# Fitting a helical minibinder to a DUF3127 domain-containing protein

This site on the DUF3127 domain-containing protein mixes aromatic rings with acidic, basic and amide side chains, spread across strands, loops and a helix. That is an awkward chemical problem: covering a ring can also strip water from its polar neighbours, which then need new partners.

Target sequence: MSFEITGKLIVKYNTVQRSETFKTREFVIEKSDDINGRVINNYIKFQSVQDRTGIVDRFNEGENVKVYFNIKGTRWEKEGKVNYITNLDAWRMESVMAAPAPGADPMPNYNTPQTPAPGNDGGDDLPF

Starting binder, a 79-residue minibinder: SRKRRELRELIALNRAANRFSTRFDRIGDRFFDRVRRAGLVNAETRRLYREFMRIAEAVHEFITELTAEIFRLERELAQ

In silico complex, binder last:
Amino acid sequence: MSFEITGKLIVKYNTVQRSETFKTREFVIEKSDDINGRVINNYIKFQSVQDRTGIVDRFNEGENVKVYFNIKGTRWEKEGKVNYITNLDAWRMESVMAAPAPGADPMPNYNTPQTPAPGNDGGDDLPF
Amino acid sequence: SRKRRELRELIALNRAANRFSTRFDRIGDRFFDRVRRAGLVNAETRRLYREFMRIAEAVHEFITELTAEIFRLERELAQ
């Protein structure tokens, strides 16, 4: 199952070509939490691979985004020592607050229902 | 060699699957953004969004497995 987190995109790094067949890209999300009146910031680095290195392109630094990711762990050995590395593999991003695209026309309002549909009580965090 | 031909074919499949995943994600992003802006968020469109997410995640998992298989074959050919 994939994980998700919401935060502010603060850094986009350049894509790195690791081999002829493999490329990666990193970016950083700032997660701010209020704990007993203090703001605690965590800076979380994500890695996207292959064509997913482009998922961050449409977002600007400073934007609030939702990131979908898997937790990946790698075991490797060098000079007789075993090492474990954890990566947060980001494979999808969404805007938390939609802004109009440049040049986009306003959407017509065909329906304005105010009543929530029955049967979906647990979806408070859905971006839709 | 046969293994090298198979490796090239897997790389091509992986690239095609990644292109599909990118296009699929972008189509969904645009469609559901328009649904939201039009005030059409309801039980039916939320159900459709959940199916979209399930498919997107399954495609990502498939691409992950293809990538792992490519790496395994590259290691075998390097021996």
């Amino acid at each position: 199952m994939s994980f998700e987190i919401t935060g502010k995109l603060i850094v986009k790094y350049n894509t790195v070509q690791r081999s002829e067949t493999f490329k990666t890209r990193e970016f950083v999300i700032e997660k701010s939490d209020d704990i007993n009146g203090r703001v605690i910031n965590n800076y979380i680095k994500f890695q996207s691979v292959q064509d997913r290195t482009g998922i961050v392109d449409r977002f600007n630094e400073g934007e609030n985004v939702k990131v979908y990711f898997n937790i990946k762990g790698t075991r490797w050995e060098k000079e007789g020592k075993v090492n474990y590395i954890t990566n947060l593999d980001a494979w999808r991003m969404e805007s938390v607050m939609a802004a109009p695209a440049p040049g986009a026309d306003p959407m017509p309002n065909y329906n304005t229902p105010q009543t929530p549909a029955p049967g979906n009580d647990g979806g408070d965090d859905l971006p839709f | 060699s046969r293994k090298r031909r198979e490796l090239r074919e897997l790389i091509a499949l992986n690239r095609a699957a990644n292109r599909f995943s990118t296009r699929f994600d972008r189509i969904g992003d645009r469609f559901f953004d328009r649904v939201r802006r039009a005030g059409l968020v309801n039980a039916e469109t939320r159900r459709l969004y959940r199916e979209f997410m399930r498919i997107a995640e399954a495609v990502h998992e498939f691409i992950t497995e293809l990538t792992a298989e490519i790496f395994r074959l590259e290691r075998e050919l390097a021996q």

The structures below are model-generated, and every effect on binding is predicted from them rather than measured. Each candidate is made from, and compared with, the parent, meaning the best design so far. Target residues are always labelled as such; all others belong to the binder.

At the start, helix 1 offers D25 and D29 to target arginines, while helix 2 lays F52, M53, E57 and H60 over the region around target W91 and R92.

## T22L and M53D

With T22L and M53D, the candidate comes out behind in the prediction. In the parent, M53 on helix 2 rests against target Y68 and R92, while T22 on helix 1 only grazes target D51. The candidate has no reliable pose. A short, charged aspartate plausibly cannot replace methionine's packing, though the two mutations are not separated.

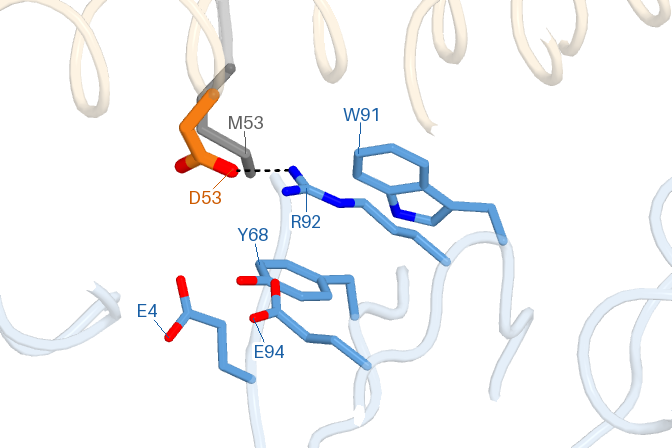
M53D near target Y68, W91 and R92, with the old side chain gray, the new one orange and target residues blue. In every panel, a dashed line is a polar contact in that particular model; only those that persist from model to model count as bonds in the text.

## D29A and R50Q

The pair D29A and R50Q is predicted to be harmful. D29 forms salt bridges with target R58 and R92, whereas R50 on helix 2 hardly reaches target N120 and L126. The model cannot place this candidate with confidence, so loss of the carboxylate is only the likelier explanation.

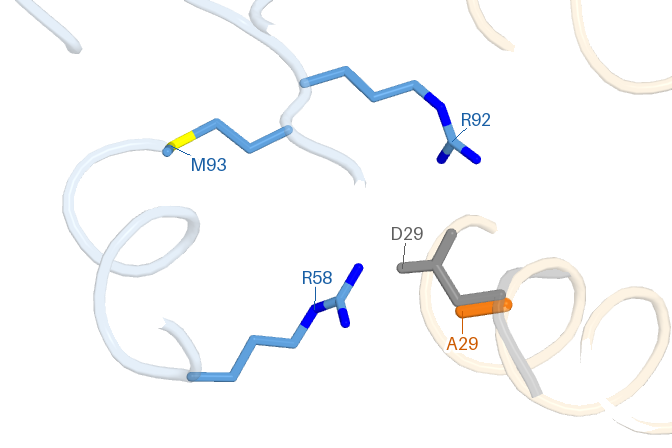
D29A overlaid on the parent's pose, with target R58, R92 and M93.

## R37E

R37E is predicted to be harmless but brings no gain, so the parent stays. Neither side chain at this helix 1 position holds a steady target contact, which may be why charge reversal is tolerated. As the pose shifts, neighbouring R36 trades packing against target F128 for a hydrogen bond to the backbone of target P127.

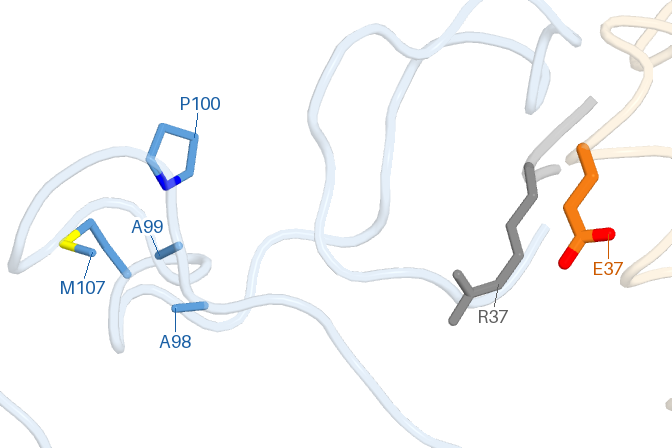
R37E with target A98, A99, P100 and M107.

## D25W

By the model, D25W makes the design less likely to bind. It replaces a salt bridge partner of target R92 with a large, neutral indole, and no dependable pose emerges. The lost charge, the added bulk or both could be responsible.

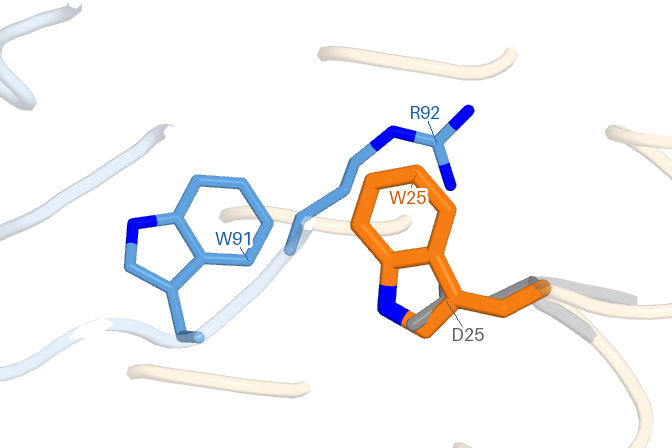
D25W overlaid on the parent's pose, with target W91 and R92.

## R19K and F52Y

Combining R19K with F52Y leaves the candidate behind in the prediction. R19 on helix 1 only brushes target D51, while F52 lies against target R92. Both mutations look conservative, one keeping a charge and the other a ring, yet the binder's placement becomes uncertain. The contacts do not explain why.

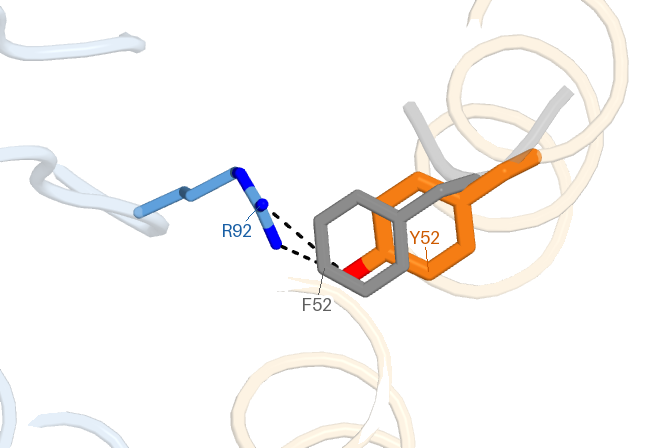
F52Y beside target R92.

## E57N

E57N is predicted to be helpful, and this candidate becomes the parent. The glutamate hydrogen bonds to the backbone of target S2 and leans on target W91. Asparagine keeps that packing and instead hydrogen bonds to target N70 and W91. A shorter amide, able both to donate and to accept, seems to suit these strand residues.

The pose also adjusts: A56 meets target W91, and E61 engages target N70 and K72. The salt bridges from D25 to target R92 and from D29 to target R58 are lost, so neither pairing appears indispensable.

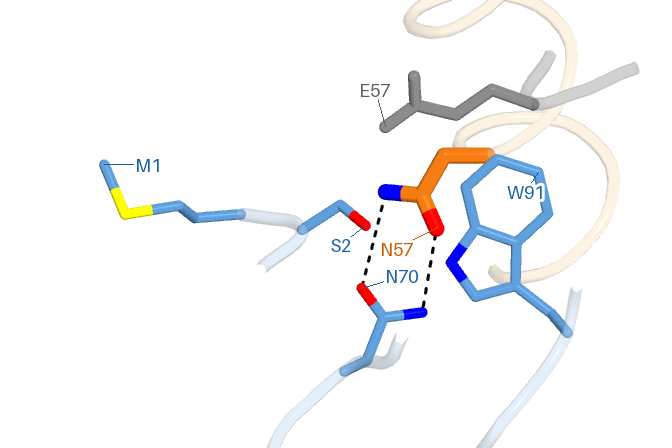
E57N with target S2, N70 and W91.

## A56W and H60Y

A candidate carrying A56W and H60Y is far less likely to bind, by the model. Both original helix 2 residues sit against target W91, and H60 also hydrogen bonds to target D89. Two larger rings may crowd this patch and disrupt that bond, but there is no trustworthy pose to check.

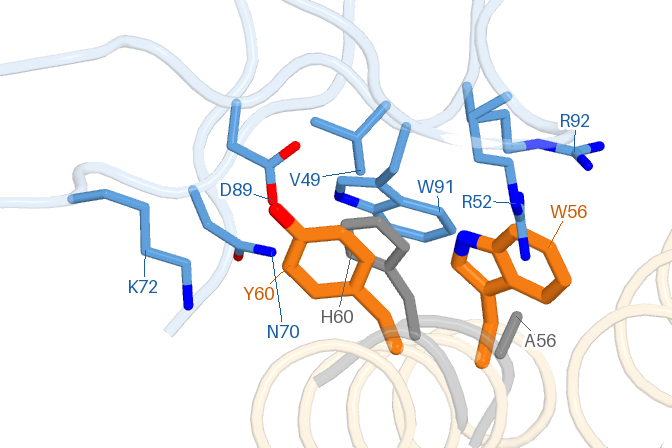
A56W and H60Y overlaid on the parent's pose, with target R52, D89 and W91.

## V59L and T67Q

V59L with T67Q comes out ahead in the prediction, and both helix 2 mutations are carried forward. Position 59 has no lasting target contact before or after. Q67 preserves threonine's packing against target F22 and adds a hydrogen bond to target Q50, while H60 settles against target R52 in the shifted pose. Glutamine's longer reach is a reasonable explanation, although leucine could also help by favouring the helix.

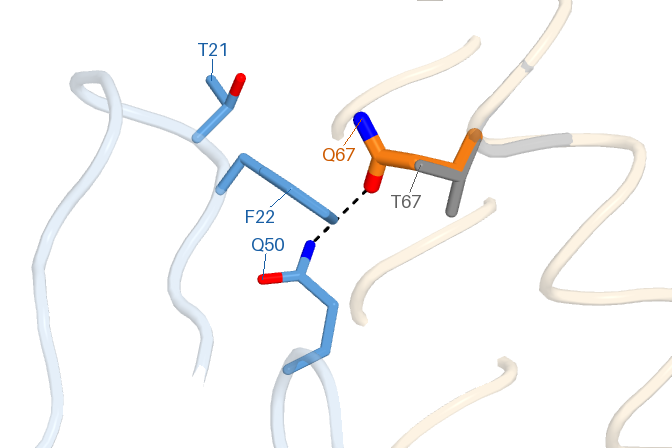
T67Q with target T21, F22 and Q50, the old binder overlaid on the new pose.

## V41F and N57T

Together, V41F and N57T are predicted to be harmful. Loop position 41 makes no consistent target contact with either side chain. T57 still touches target W91 but lacks asparagine's hydrogen bonds to target N70 and W91. Nearby, H60 loses packing against target R52 and D89, and E61 loses its bond to target N70. This suggests that position 57 needs well-placed polar atoms as well as packing.

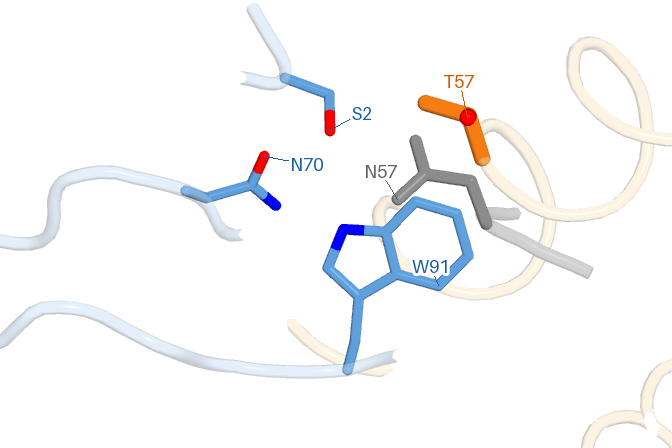
N57T with target S2, N70 and W91.

## R36L and F52D

The prediction puts R36L plus F52D behind the parent. L36 finds target Y110, where arginine had no steady partner, and D52 replaces phenylalanine's packing against target R92 with a salt bridge. New contacts need not mean a better interface. An exposed salt bridge may not repay the cost of shedding water and losing the ring.

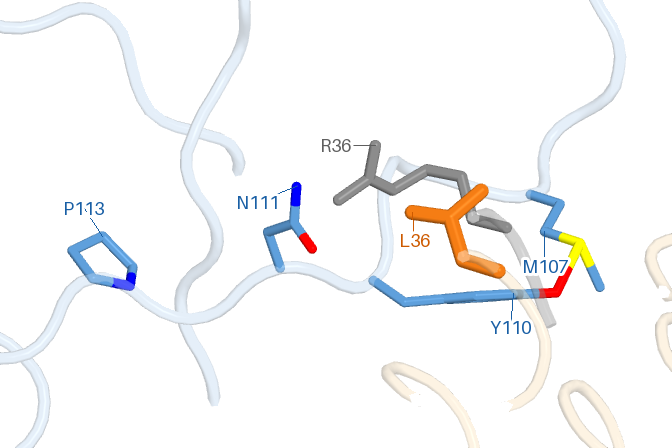
R36L with target M107, Y110, N111 and P113.

## G28L and E61K

G28L and E61K make binding less likely, by the model. Position 28 on helix 1 has no regular target partner either way. E61 hydrogen bonds to target N70 and pairs with target K72, despite lying close to the like charge of target D89. Lysine removes that repulsion but gives up both interactions, and M53 slips off target Y68 and W91. The acid's partners appear to outweigh its unfavourable neighbour.

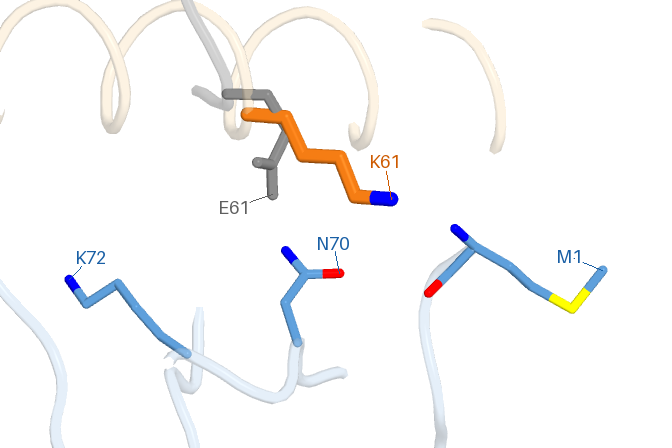
E61K with target M1, N70 and K72.

## R15A and H60F

Pairing R15A with H60F is predicted to be very harmful. R15 on helix 1 has no stable target contact, but H60 hydrogen bonds to target R52 and D89 and nestles against target W91. Phenylalanine offers a ring without the nitrogens needed for those bonds, and the model finds no convincing pose. The lost histidine is the main suspect.

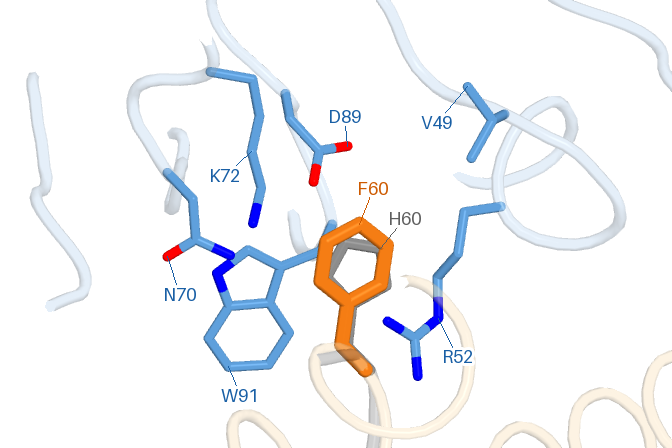
H60F overlaid on the parent's pose, with target R52, D89 and W91.

## R50L and A56S

With R50L and A56S, the design is more likely to bind, by the model, and becomes the parent. Position 50 holds no steady contact in either form. S56 exchanges alanine's packing against target W91 for side-chain and backbone hydrogen bonds to target R52, so a small hydroxyl plausibly satisfies the arginine without crowding it.

The shifted pose may contribute too: I27 meets target L126 and D29 meets target P113 and T115, although E74 loses its bond to target T21.

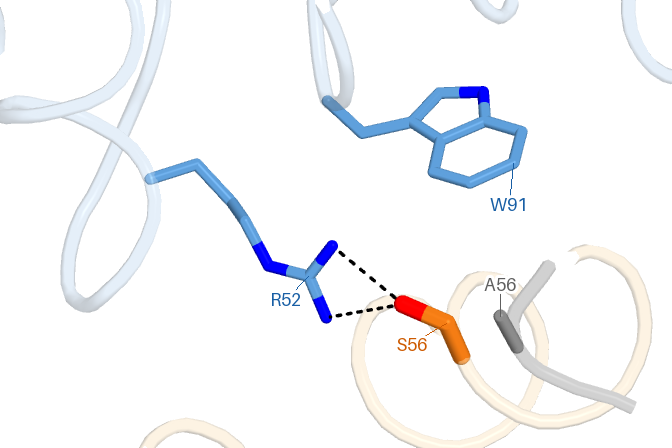
A56S with target R52 and W91.

## F32A and Q67Y

The candidate with F32A and Q67Y falls far behind in the prediction. On helix 1, F32 lies against target Y110, whereas alanine merely skims target M107. Y67 keeps contact with target F22 but loses glutamine's hydrogen bonds to target T21 and Q50. V41 and Y49 also leave target Y110, and F71 leaves target F22. With losses in two patches, either mutation could be responsible.

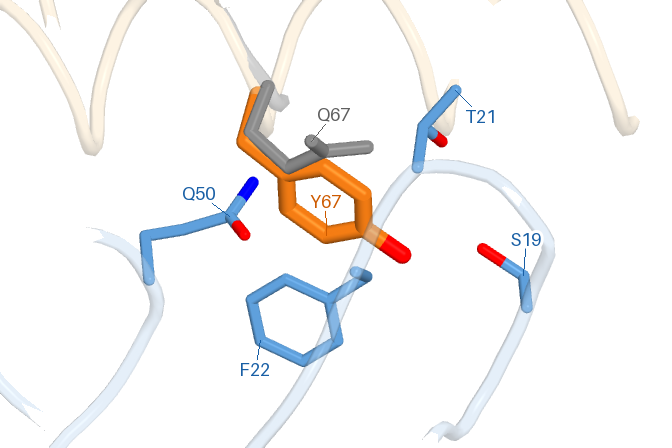
Q67Y with target T21, F22 and Q50.

## D33I and H60G

D33I with H60G is much less likely to bind, by the model. D33 on helix 1 has only glancing contact with target Y110 and N111. Glycine at 60 removes the side chain that fits among target R52, D89 and W91, and it can also destabilize a helix. No reliable pose remains, which again points toward H60 without isolating it.

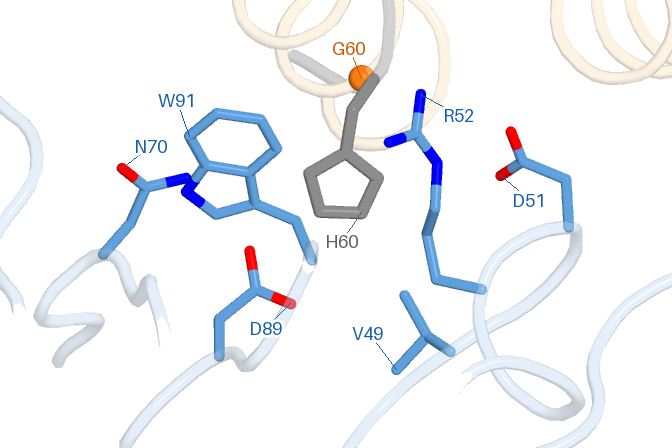
H60G overlaid on the parent's pose, with target D51, R52, D89 and W91.

## D25L and R26N

The adjacent mutations D25L and R26N are predicted to be harmful. In this parent, D25 forms a salt bridge with target R52, while R26 pairs with target D121 and touches target L126. L25 rests against target R92 instead, and N26 has no lasting partner. The new packing probably fails to make up for the lost charge pairing.

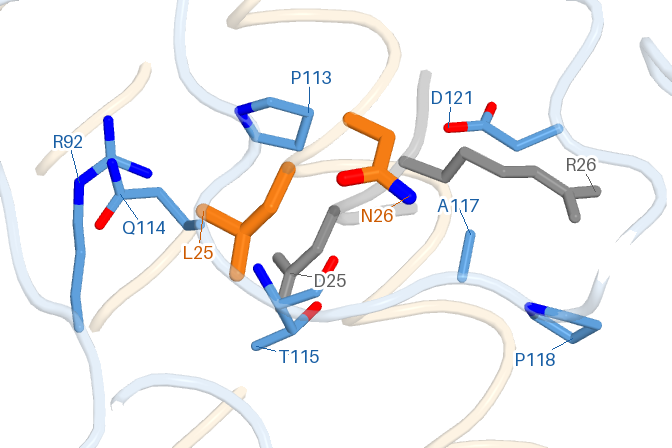
D25L and R26N with target R92, T115 and D121.

## N14Q and T22I

N14Q and T22I come out far ahead in the prediction, and both enter the parent. The original helix 1 residues scarcely reach the target. Q14, one methylene longer, hydrogen bonds to target Q50, and I22 packs against target D51. Both appear to close gaps along this target loop, though their shares of the gain are unknown.

In the new pose, S21 also meets target D51, and F32 and V35 contact target F128. The R26 salt bridge to target D121 is lost.

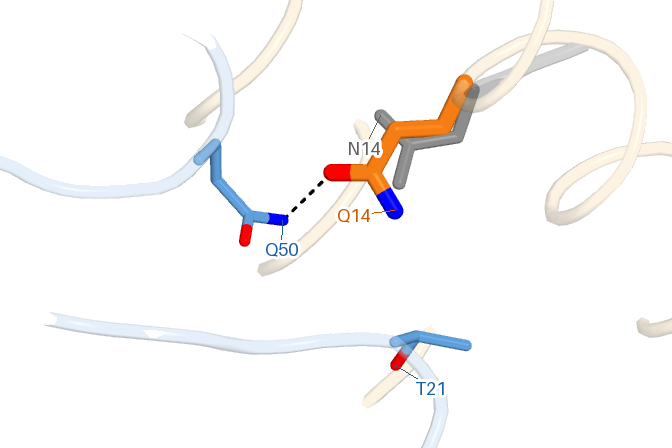
N14Q with target T21 and Q50, the old binder overlaid on the new pose.

## V35Y and Y49Q

V35Y plus Y49Q comes out about level in the prediction, and the parent is kept. V35 and Y49 both touch target F128, and Y49 on helix 2 hydrogen bonds to target R92 and E94. Afterwards, Y35 has no steady contact, Q49 just grazes target R92, and F32, V41 and R46 also release target F128. These losses do not explain a tie; perhaps this end of the target contributes little.

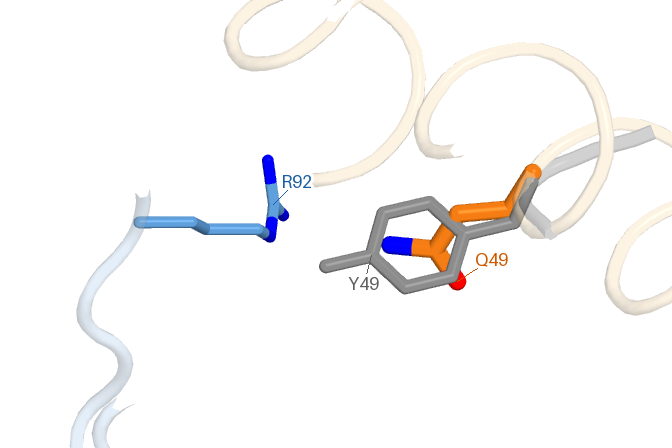
Y49Q with target R92, the old binder overlaid on the new pose.

## The resulting design

The best design overall carries N14Q, T22I, R50L, A56S, E57N, V59L and T67Q. By the model, it is far more likely to bind than the start, and its interface is predicted with confidence.

Final sequence: SRKRRELRELIALQRAANRFSIRFDRIGDRFFDRVRRAGLVNAETRRLYLEFMRISNALHEFITELQAEIFRLERELAQ

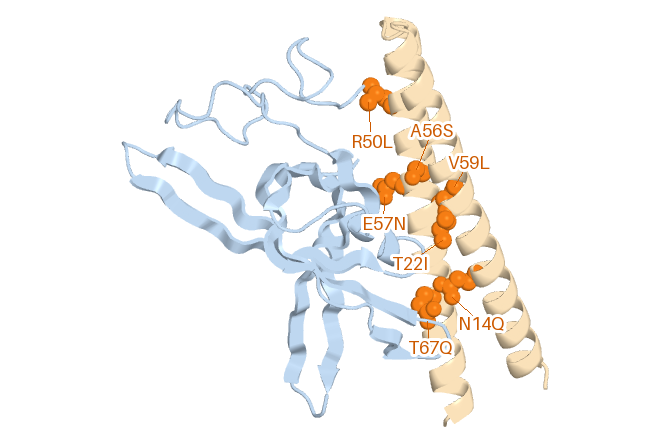
The whole final complex, with the target pale blue, the binder pale orange and side chains that differ from the start as orange spheres.

## What this target wants

The predictions favour side chains that combine packing with well-placed hydrogen bonds. On helix 2, that means histidine at 60 among target D51, R52, D89 and W91, asparagine at 57 by target N70 and W91, and glutamine at 67 by target T21, F22 and Q50. Around them, the favoured design has a small hydroxyl at 56, an acid at 61 for target K72, and flexible, nonpolar methionine at 53 over target Y68, W91 and R92.

On helix 1, the predictions favour glutamine at 14 together with isoleucine at 22 along target Q50 and D51, plus acids at 25 and 29 facing target R52 and R92. Contacts with the target's C-terminal stretch change from pose to pose and look less dependable.

The predictions argue most strongly against candidates that replace H60, or that combine a truncated F32 with a ring at 67. They also disfavour hydrophobic residues at 25, aspartate at 52 or 53, threonine at 57 and lysine at 61. Most of this evidence comes from paired mutations, and E57N is the only predicted gain isolated on its own.